The target is a DUF6036 domain-containing protein from an unclassified member of the Acidobacteriota; DUF marks a domain of unknown function.

Target sequence: MPRQGKAHGTIPAPWDAFLHDVDGALSSSVEVHCLGAFVLGVLWGLPRPTADVDFIAIRPPSSVEALLAVAGPESEIAKRRGLYFQFITIAEYPADYATRLMSLAPGELNRLVLMVLEVHDIVLAKLARNSPKDRADVEFLARKGLLSEATLRSRFEEEMRPHSLNPERLAVTLELWLEEFLGDGVR

The site is mostly helical. Its main helix offers greasy residues (Ala171, Val172, Leu176, Phe181, Leu182) among acidic ones (Glu168, Glu175, Glu179, Glu180), and ends in a loop containing Asp184. Basic residues, including Arg135, Arg143 and Lys144, lie on neighbouring helices.

The binder is an antibody Fv, with one heavy and one light variable domain. Residues are numbered sequentially along each chain.

Starting binder, heavy then light: VH: QVQLVQSGAEVKKPGSSVKVSCKASGGTISKRTVSWVRQAPGQGLEWMGWILPRLSYPNYAQKFQGRVIITADESSNTAYMELNSLKSEDTAVYYCAKKYRRRVPIGDEIYSIEREIWGQGTMVTVSS VL: DIVLTQTPLSLPVSLGDQASISCRSSQSLDDSDLYITFHWYLQKPGQSPKLLIYKTSNRASGVPDRFSGSGSGTDFTLKISRVEAEDLGVYFCSQTDFMPRYTFGAGTKLELK

This is the structural model for those sequences.
């Protein structure tokens, strides 16, 4: 496995060139709330490659079109670099995730503010999809010792269940993940 | 240290029902699945279903759907399997089981060693 | 539904022999759209089944290193490098999908010649 990144995450190649291009193309400051394989790779060394920076929110919200014009899948920068921002418009995630955001590479970019979801929020955002890749990512994070069973349960109950379209199905999925990936303790 | 102790052997008539209990000691049943597996004499193992006791959420094998009811009582730390409309081919030993994963830190990673705890089995004989 | 076919159904051995048991799945367990894991169990006479190998090649707690598991796709193998008396009994292969749901093979009886 590649070595994990530095504190607050240093942006590695090829992402550094891409993100600087995007930063330079923006006309105003935007704050992007990022998750997915990009974040897990940069901060925790997830070995699965990705071409996109997934995000669930942007501030101000009106900036989404501007960001996608310069950095979305159809943008000139994306065609040149082979990397892009992907807006995730259908997702269930903890209601108060924004209180736990962490800045990625602060001070390195002028207009583009990258905020990343806390690792338990990233895991909980995967519950509804529950794909083989989602399960592999959760197992990776559990093996790294990054996940607390108590945190996942309480955060789900407090911040997801009240707003979920199918809370029983999500609850069952979470319990099966806890059984498979977190077990009965660390020795 | 965790043990699963099942109720005793039963002899039943065709068309009746049986309810087998599975009591945990040295740990709780509440947050992990309890599975039920049966074995007819001289035959292999057949999964019947499981329950997530904390959520009172069962999952049944298709073959037993409609005949089996799996429940749990957290206050008594006991799971139950009830099989209805018994037939002679339901003669079997019935087991409960729980999956248990022991996690061991080695370096900066956590490795897992899986084990399972099985009850002693409950013989159910269905005959006239 | 996945069907697991074990061969042989009976394996006579002498103590100290190497033993090999095969299990074939009716469909590949490597499908990237499924999360399916493969396991081996030993049931000694008069005892409950015990987990022996999980996720193809990992020995369960307390299982001696003379047991090894391997395989992928549709073909899986359990090997015992030197059979001891406590190894006699019936070996079952098993698979678990993401729900989870479980399937077992019919068993292989390891017995003295």
């Amino acid at each position: 496995m590649p070595r994990q990144g530095k504190a607050h995450g240093t942006i590695p190649a090829p992402w550094d060139a891409f993100l600087h291009d995007v930063d330079g193309a923006l006309s105003s400051s935007v704050e992007v709330h990022c998750l997915g394989a990009f974040v897990l790779g940069v901060l925790w060394g997830l070995p699965r490659p990705t071409a996109d920076v997934d995000f669930i929110a942007i501030r101000p919200p009106s900036s989404v079109e501007a960001l996608l014009a310069v950095a979305g899948p159809e943008s000139e920068i994306a065609k040149r670099r082979g990397l892009y921002f992907q807006f995730i418009t259908i997702a269930e995630y903890p209601a108060d995730y924004a209180t736990r955001l962490m800045s990625l590479a602060p001070g390195e970019l002028n207009r583009l503010v990258l905020m990343v979801l806390e690792v338990h929020d990233i895991v909980l955002a995967k519950l509804a999809r529950n794909s083989p890749k989602d399960r592999a990512d959760v197992e990776f994070l559990a093996r790294k010792g990054l996940l607390s069973e108590a945190t996942l349960r309480s955060r789900f109950e407090e911040e997801m269940r009240p707003h979920s379209l199918n809370p029983e199905r999500l609850a069952v999925t979470l319990e099966l993940w806890l059984e498979e990936f977190l077990g009965d303790g660390v020795r | 240290q965790v043990q699963l102790v099942q109720s005793g052997a039963e002899v039943k008539k065709p068309g009746s029902s049986v309810k087998v209990s599975c009591k945990a000691s040295g740990g709780t049943i509440s947050k992990r699945t309890v599975s039920w597996v049966r074995q007819a004499p001289g035959q292999g193992l057949e999964w019947m279903g499981w329950i997530l006791p904390r959520l009172s959420y069962p999952n049944y094998a298709q073959k037993f759907q409609g005949r089996v009811i799996i429940t749990a009582d957290e206050s008594s730390n006991t799971a139950y399997m009830e099989l209805n409309s018994l037939k002679s081919e339901d003669t079997a030993v019935y087991y409960c089981a729980k999956k248990y994963r022991r996690r061991v830190p080695i370096g900066d990673e956590i490795y897992s060693i899986e084990r399972e705890i099985w009850g002693q089995g409950t013989m159910v004989t269905v005959s006239s | 539904d996945i069907v697991l076919t074990q061969t042989p159904l009976s394996l006579p051995v002498s103590l100290g022999d190497q033993a090999s048991i095969s299990c074939r799945s009716s469909q590949s367990l490597d499908d990237s759209d499924l999360y399916i894991t493969f396991h081996w169990y030993l049931q000694k006479p008069g005892q409950s089944p015990k987990l022996l190998i999980y996720k193809t090649s990992n020995r369960a707690s307390g299982v001696p290193d003379r047991f090894s598991g391997s395989g992928s796709g549709t073909d899986f193998t359990l090997k015992i490098s030197r059979v001891e008396a406590e190894d006699l009994g019936v070996y079952f292969c098993s698979q678990t999908d993401f729900m989870p749901r479980y399937t077992f093979g019919a068993g292989t009886k390891l017995e003295l010649k």

All structures and binding outcomes here were computed by a model, not measured at the bench. Each trial was compared with the parent, the best design so far.

### Trial 1: heavy Y57L

Heavy Tyr57, in CDR-H2, packed on target Glu168 and Val172. The mutation Y57L kept a greasy side chain but removed the aromatic ring and its hydroxyl.

The mutant was predicted to bind worse, so the parent stayed. Leu57 made only slight contact with Val172, and heavy Lys31 lost its salt bridge with target Glu149. The smaller side chain probably covered too little of the helix.

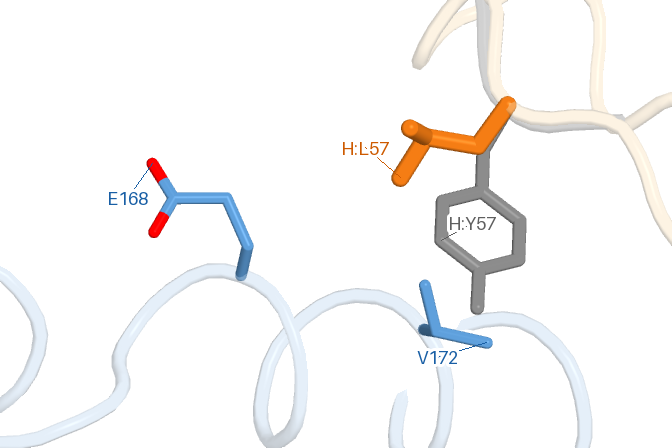
Heavy Y57L, with target Glu168 and Val172. Each close-up shows one of several predicted models, with close polar atoms joined by dashes; some don't hold up in repeat predictions, and the text doesn't count them.

### Trial 2: light D33E

Light Asp33, in CDR-L1, sat at the margin of the interface, lightly touching target Pro132. D33E lengthened the side chain and kept its negative charge.

The prediction put mutant and parent level, and the parent was kept. Glu33 touched Pro132 just as lightly, so little had changed for the model to reward or punish.

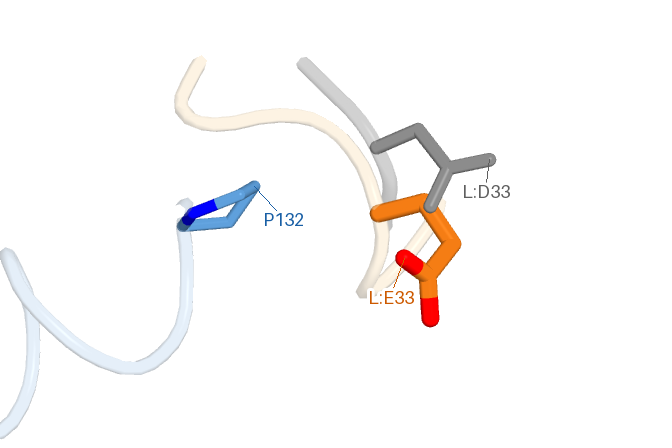
Light D33E, with target Pro132.

### Trial 3: heavy S112L

Heavy Ser112, in CDR-H3, had no steady contact with the target. S112L replaced a small polar side chain with a larger greasy one.

This mutation came out ahead in the prediction and became part of the parent. Leu112 packed on target Phe181, Leu182 and Gly183, while heavy Arg103 lost a hydrogen bond to the backbone of Ala142. Greasy contact with Phe181 and Leu182 likely outweighed that loss.

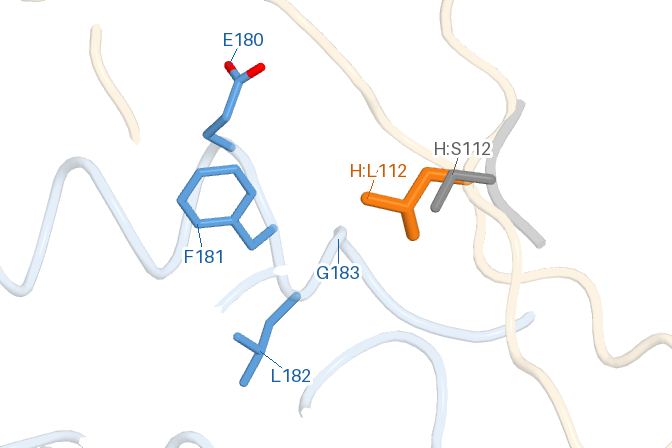
Heavy S112L, with target Glu180, Phe181, Leu182 and Gly183.

### Trial 4: heavy L55F and Y111E, light S32D and F98K

Heavy Leu55 (CDR-H2) packed on target Ala171, Val172 and Glu175, and heavy Tyr111 (CDR-H3) on Arg143. Light Ser32 (CDR-L1) grazed Pro132, while light Phe98 (CDR-L3) packed on Arg135.

Together, the four mutations were predicted to destabilize the complex, and none was carried forward. Phe55 lost Val172, Glu111 gained a salt bridge with Arg143, Asp32 still only grazed Pro132, and Lys98 stayed against Arg135. That last pairing sets two positive charges together, a possible cost, but the trial cannot assign blame.

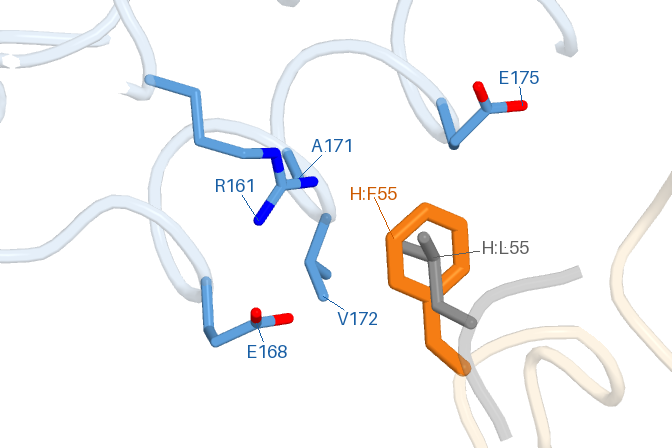
Heavy L55F, with target Arg161, Glu168, Ala171, Val172 and Glu175.

### Trial 5: heavy Y100R and L112E, light D33E and L34G

In CDR-H3, heavy Tyr100 packed on target Asp184, and the newly adopted Leu112 on Phe181, Leu182 and Gly183. In CDR-L1, light Asp33 and Leu34 each lightly touched Pro132.

The combination came out behind in the prediction; the parent stood. Glu112 gave up its greasy packing for hydrogen bonds to the backbone of Leu182 and Gly183. Arg100 made only slight contact with Asp184 and Arg187, Glu33 packed on Pro132, and Gly34 touched nothing steadily. A charged side chain probably suits the greasy patch at 112 poorly, though the other mutations may have contributed.

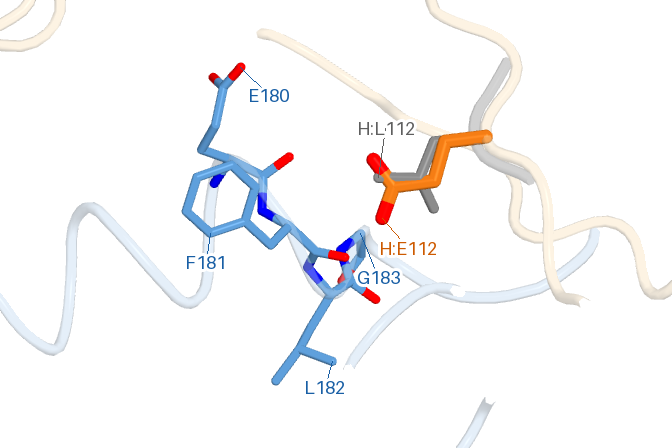
Heavy L112E, with target Glu180, Phe181, Leu182 and Gly183.

### Trial 6: heavy L52I, R101N, E109Y and I110E

Heavy Leu52 (CDR-H2) packed on target Val172, Glu175 and Leu176. The rest lie in CDR-H3: Arg101 had a salt bridge with Glu180 and hydrogen bonds to Glu179 and Asp184; Glu109 had a salt bridge with Lys144 and packed on Arg143; Ile110 packed on Gly145 and shared a backbone hydrogen bond with Arg143.

No real difference was predicted, and the parent was retained. Ile52 kept its contacts, as did Glu110. Asn101 lost the salt bridge but kept hydrogen bonds to Glu179 and Asp184, while Tyr109 packed on Arg143 and Lys144. Heavy Lys99 gained a salt bridge with Glu180, which may have offset the charge lost at 101.

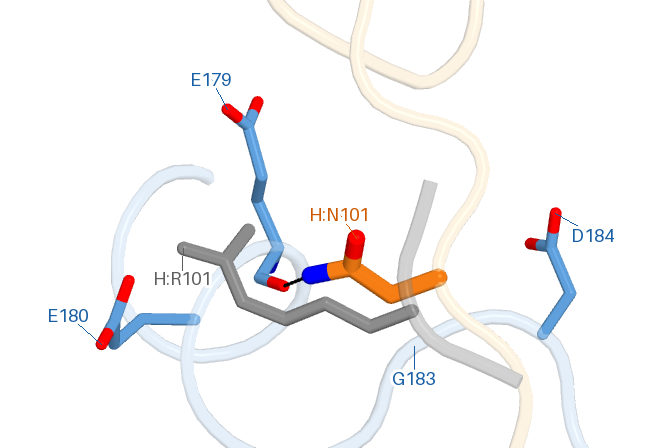
Heavy R101N, with target Glu179, Glu180, Gly183 and Asp184.

### Trial 7: heavy R54F, R101Y, Y111N and L112V

Heavy Arg54 (CDR-H2) lay near target Arg153, a like charge. In CDR-H3, Arg101 held Glu180 by a salt bridge, Tyr111 packed on Arg143, and Leu112 covered Phe181, Leu182 and Gly183.

This set was predicted to bind far worse, and the parent was unchanged. Phe54 packed on Glu175, and Tyr101 packed on Glu179 and Glu180 without the salt bridge. Asn111 and Val112 made only slight contacts. Shrinking the side chains at 111 and 112 likely uncovered part of the site, but the large loss belongs to the set as a whole.

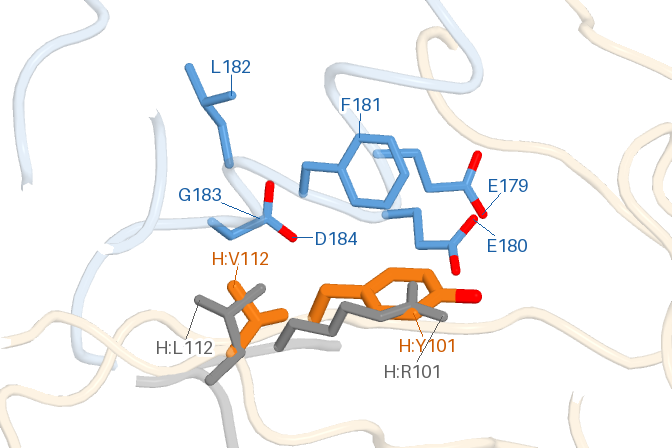
Heavy R101Y and L112V, with target Glu179, Glu180, Phe181, Leu182, Gly183 and Asp184.

### Trial 8: heavy L52I and Y100R, light D31N and P100K

Heavy Leu52 packed on target Val172, Glu175 and Leu176, and heavy Tyr100 on Asp184. Light Asp31 (CDR-L1) had no steady contact; light Pro100 (CDR-L3) packed on Leu176.

The four mutations were predicted to stabilize the complex, and all entered the parent. Arg100 formed a salt bridge with Asp184, and light Lys100 formed one with Glu179 while still packing on Leu176. Ile52 lost Leu176, and Asn31 remained without steady contact. Two positive side chains meeting acidic residues is a plausible reason, but the gain cannot be divided among the mutations here.

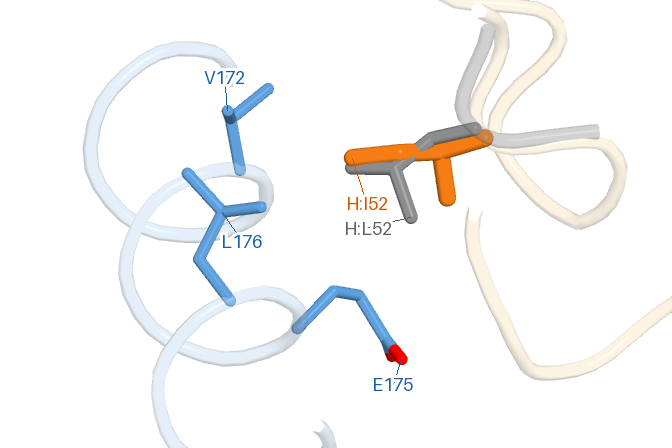
Heavy L52I, with target Val172, Glu175 and Leu176.

### Trial 9: heavy T33W and E109S, light Y35F and F98L

Heavy Thr33 (CDR-H1) packed on target Glu179 and hydrogen-bonded to it; heavy Glu109 had its salt bridge with Lys144. Light Tyr35 (CDR-L1) hydrogen-bonded to Glu180 and packed on Phe181, while light Phe98 packed on Arg135, Leu176 and Trp177.

The result fell behind the parent in the prediction, so nothing was adopted. Trp33 kept only packing on Glu179, Ser109 scarcely reached Arg143, Phe35 lost its hydrogen bond, and Leu98 kept only Arg135. Lost polar contacts and a smaller greasy side chain at 98 may all have counted.

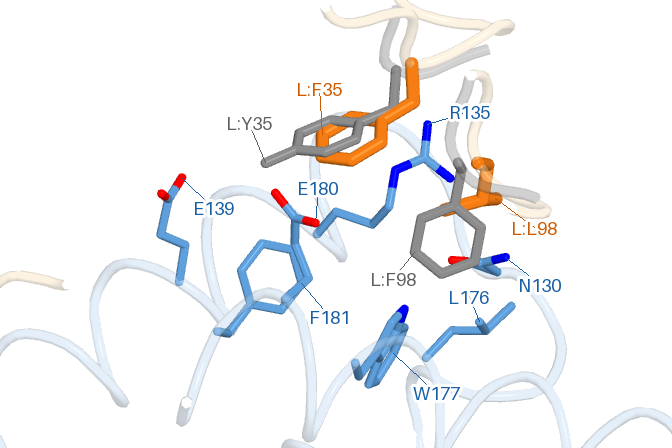
Light F98L and Y35F, with target Asn130, Arg135, Glu139, Leu176, Trp177, Glu180 and Phe181.

### Trial 10: light Y35V

Y35V tested light Tyr35 alone, removing its hydrogen bond to target Glu180 and its packing on Glu180 and Phe181.

Predicted binding was about equal, and the parent stayed. Val35 packed on Pro132 instead. Light Phe98 picked up packing on Glu180 and Phe181, and light Lys100 a salt bridge with Glu180, so neighbours may have compensated.

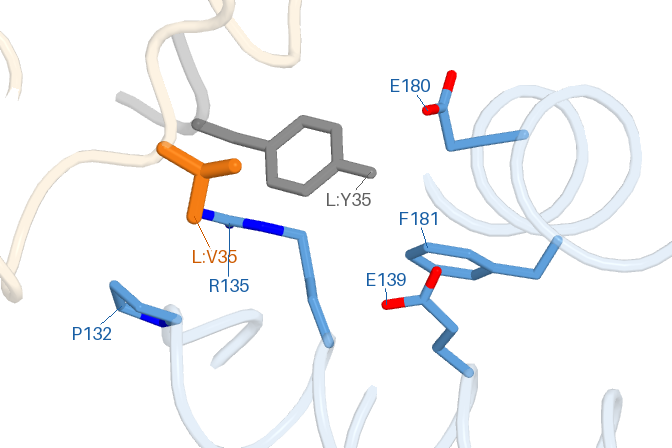
Light Y35V, with target Pro132, Arg135, Glu139, Glu180 and Phe181.

### Trial 11: heavy R100G

Heavy Arg100, adopted in trial 8, packed on target Asp184 and formed a salt bridge with it. R100G removed the whole side chain.

The model scarcely separated the two designs; Arg100 was retained. Gly100 only grazed Asp184, and heavy Arg32 lost its salt bridge there too. Heavy Arg101 gained a hydrogen bond to the backbone of Glu180, perhaps a partial offset. The salt bridge at 100 therefore looks dispensable.

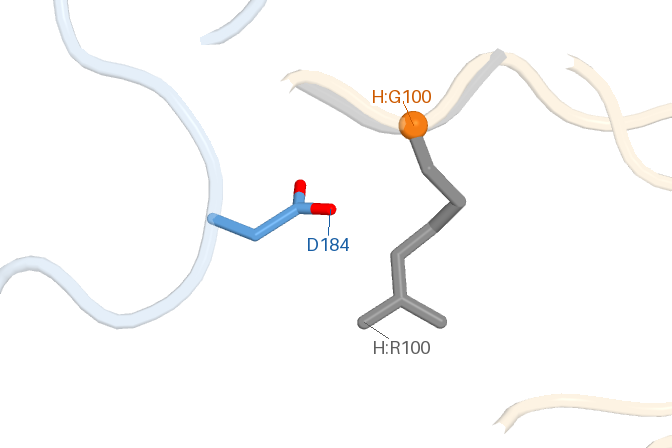
Heavy R100G, with target Asp184.

### Trial 12: heavy I110F

Heavy Ile110 shared a backbone-to-backbone hydrogen bond with target Arg143. I110F changed only the side chain, to a bulkier aromatic one.

Neither version was predicted to be clearly better, and the parent remained. Phe110 kept the hydrogen bond and added packing on Gly145. The bond may matter more than the side chain, since it needs only the backbone.

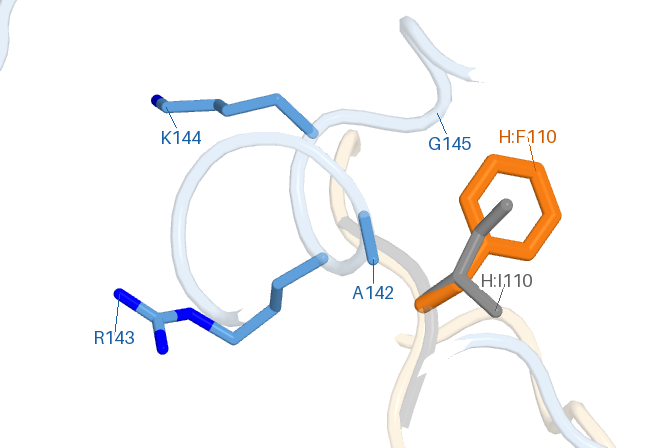
Heavy I110F, with target Ala142, Arg143, Lys144 and Gly145.

### Trial 13: heavy R103I

Heavy Arg103, in CDR-H3, hydrogen-bonded to the backbone of target Leu182 and packed on Gly183, Asp184 and Gly185. R103I removed its charge and its hydrogen-bonding ability.

The predicted effect was negligible, so Arg103 stayed. Ile103 still packed on Gly183 and Gly185, which may explain why the lost hydrogen bond cost so little.

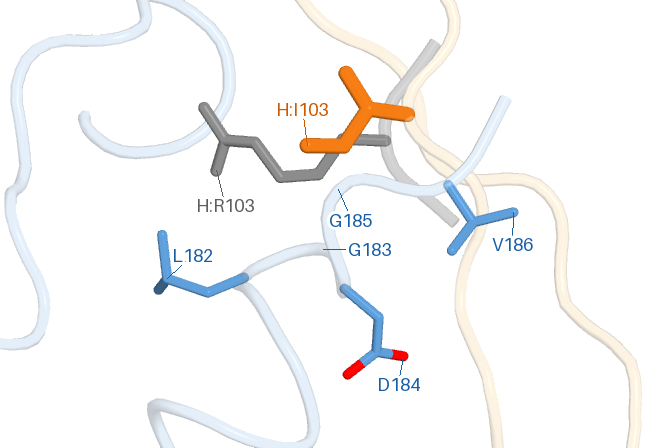
Heavy R103I, with target Leu182, Gly183, Asp184, Gly185 and Val186.

### Trial 14: heavy R32D, T33M and E109L, light F98V

Heavy Arg32 (CDR-H1) formed salt bridges with target Glu149 and Asp184. Heavy Thr33 hydrogen-bonded to Glu179, heavy Glu109 paired with Lys144, and light Phe98 packed on Arg135, Leu176 and Trp177.

The set was predicted to bind worse and was dropped. Asp32 now sat near Asp184, Met33 packed on Leu176 and Glu179, Leu109 packed on Arg143 and Lys144, and Val98 kept only Arg135. Turning attraction into repulsion at 32 is a likely contributor, though not an isolated one.

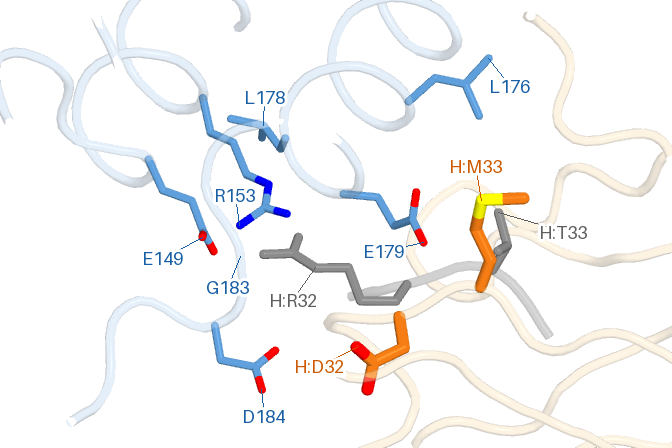
Heavy R32D and T33M, with target Glu149, Arg153, Leu176, Leu178, Glu179, Gly183 and Asp184.

### Trial 15: heavy R54W, Y57R, R100K and L112V

Heavy Arg54 packed on target Arg153 and Glu175, and Tyr57 on Glu168 and Val172. Arg100 had its salt bridge with Asp184, and Leu112 its packing on Phe181, Leu182 and Gly183.

The prediction favored the parent over this combination. Trp54 hydrogen-bonded to Glu175, Arg57 kept both of its packing partners, Lys100 only grazed Asp184, and Val112 kept only Gly183. The smaller side chain at 112 again left Phe181 and Leu182 without steady packing, one possible reason among several.

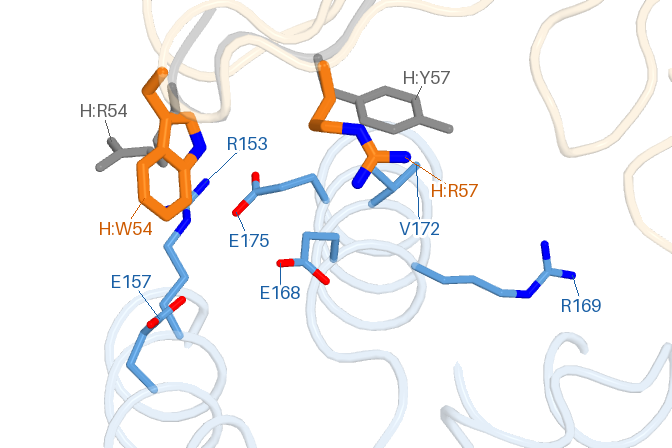
Heavy R54W and Y57R, with target Arg153, Glu157, Glu168, Arg169, Val172 and Glu175.

### Trial 16: light K100R

Light Lys100, also from trial 8, packed on target Leu176 and Glu179 and formed a salt bridge with Glu179. K100R kept the positive charge.

The two were predicted to bind about equally well, and Lys100 was kept. Arg100 still packed on Leu176, moved its salt bridge to Glu180, and hydrogen-bonded to the backbone of Leu176. Either acidic residue seems able to satisfy the charge.

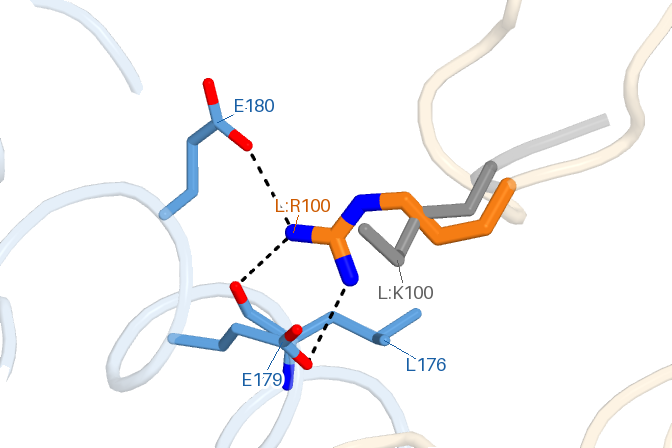
Light K100R, with target Leu176, Glu179 and Glu180.

### The final design

The best design was the parent set in trial 8: the start plus heavy S112L, L52I and Y100R, and light D31N and P100K. It was predicted to bind far better than the start.

Final binder, heavy then light: VH: QVQLVQSGAEVKKPGSSVKVSCKASGGTISKRTVSWVRQAPGQGLEWMGWIIPRLSYPNYAQKFQGRVIITADESSNTAYMELNSLKSEDTAVYYCAKKRRRRVPIGDEIYLIEREIWGQGTMVTVSS VL: DIVLTQTPLSLPVSLGDQASISCRSSQSLDNSDLYITFHWYLQKPGQSPKLLIYKTSNRASGVPDRFSGSGSGTDFTLKISRVEAEDLGVYFCSQTDFMKRYTFGAGTKLELK

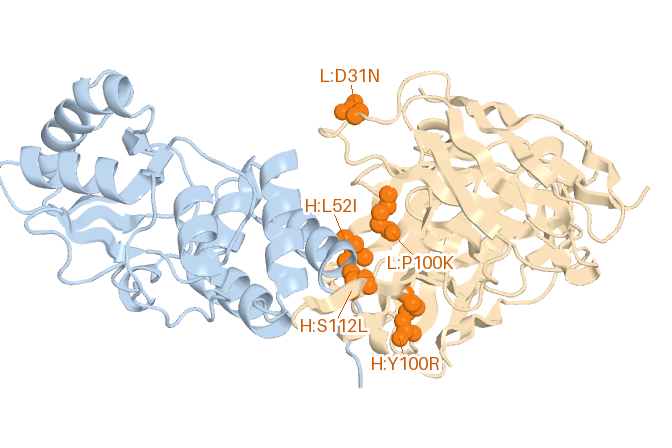
The whole final complex, target pale blue and binder pale orange, with side chains that differ from the start as orange spheres.

### What this target wants from a binder

The predictions favor a large greasy side chain at heavy 112, against Phe181 and Leu182. Leucine there gave a gain on its own; glutamate and valine appeared only in losing combinations. At heavy 57, tyrosine is favored over leucine, and arginine gained no support within its group.

Positive charge suits the acidic helix and loop. Heavy Arg32 fits between Glu149 and Asp184, and an acidic replacement there is best avoided. Light 100 accepts lysine or arginine, though neither was tested alone against the original proline. Heavy 101 is less certain: losing its salt bridge was tolerated in one combination, but not in another.

Keeping light Phe98 and heavy Thr33 is the cautious choice, since every replacement tried fell in a losing group. Heavy 109 faces Arg143 and Lys144, where glutamate fits by charge; tyrosine was tolerated in one group, while serine and leucine sat in losing ones.

Heavy 100, 103 and 110 and light 33 and 35 each tolerated a single mutation, leaving room for change. What to avoid, above all, is shrinking or charging the side chain that covers Phe181 and Leu182, or placing negative charge beside Asp184.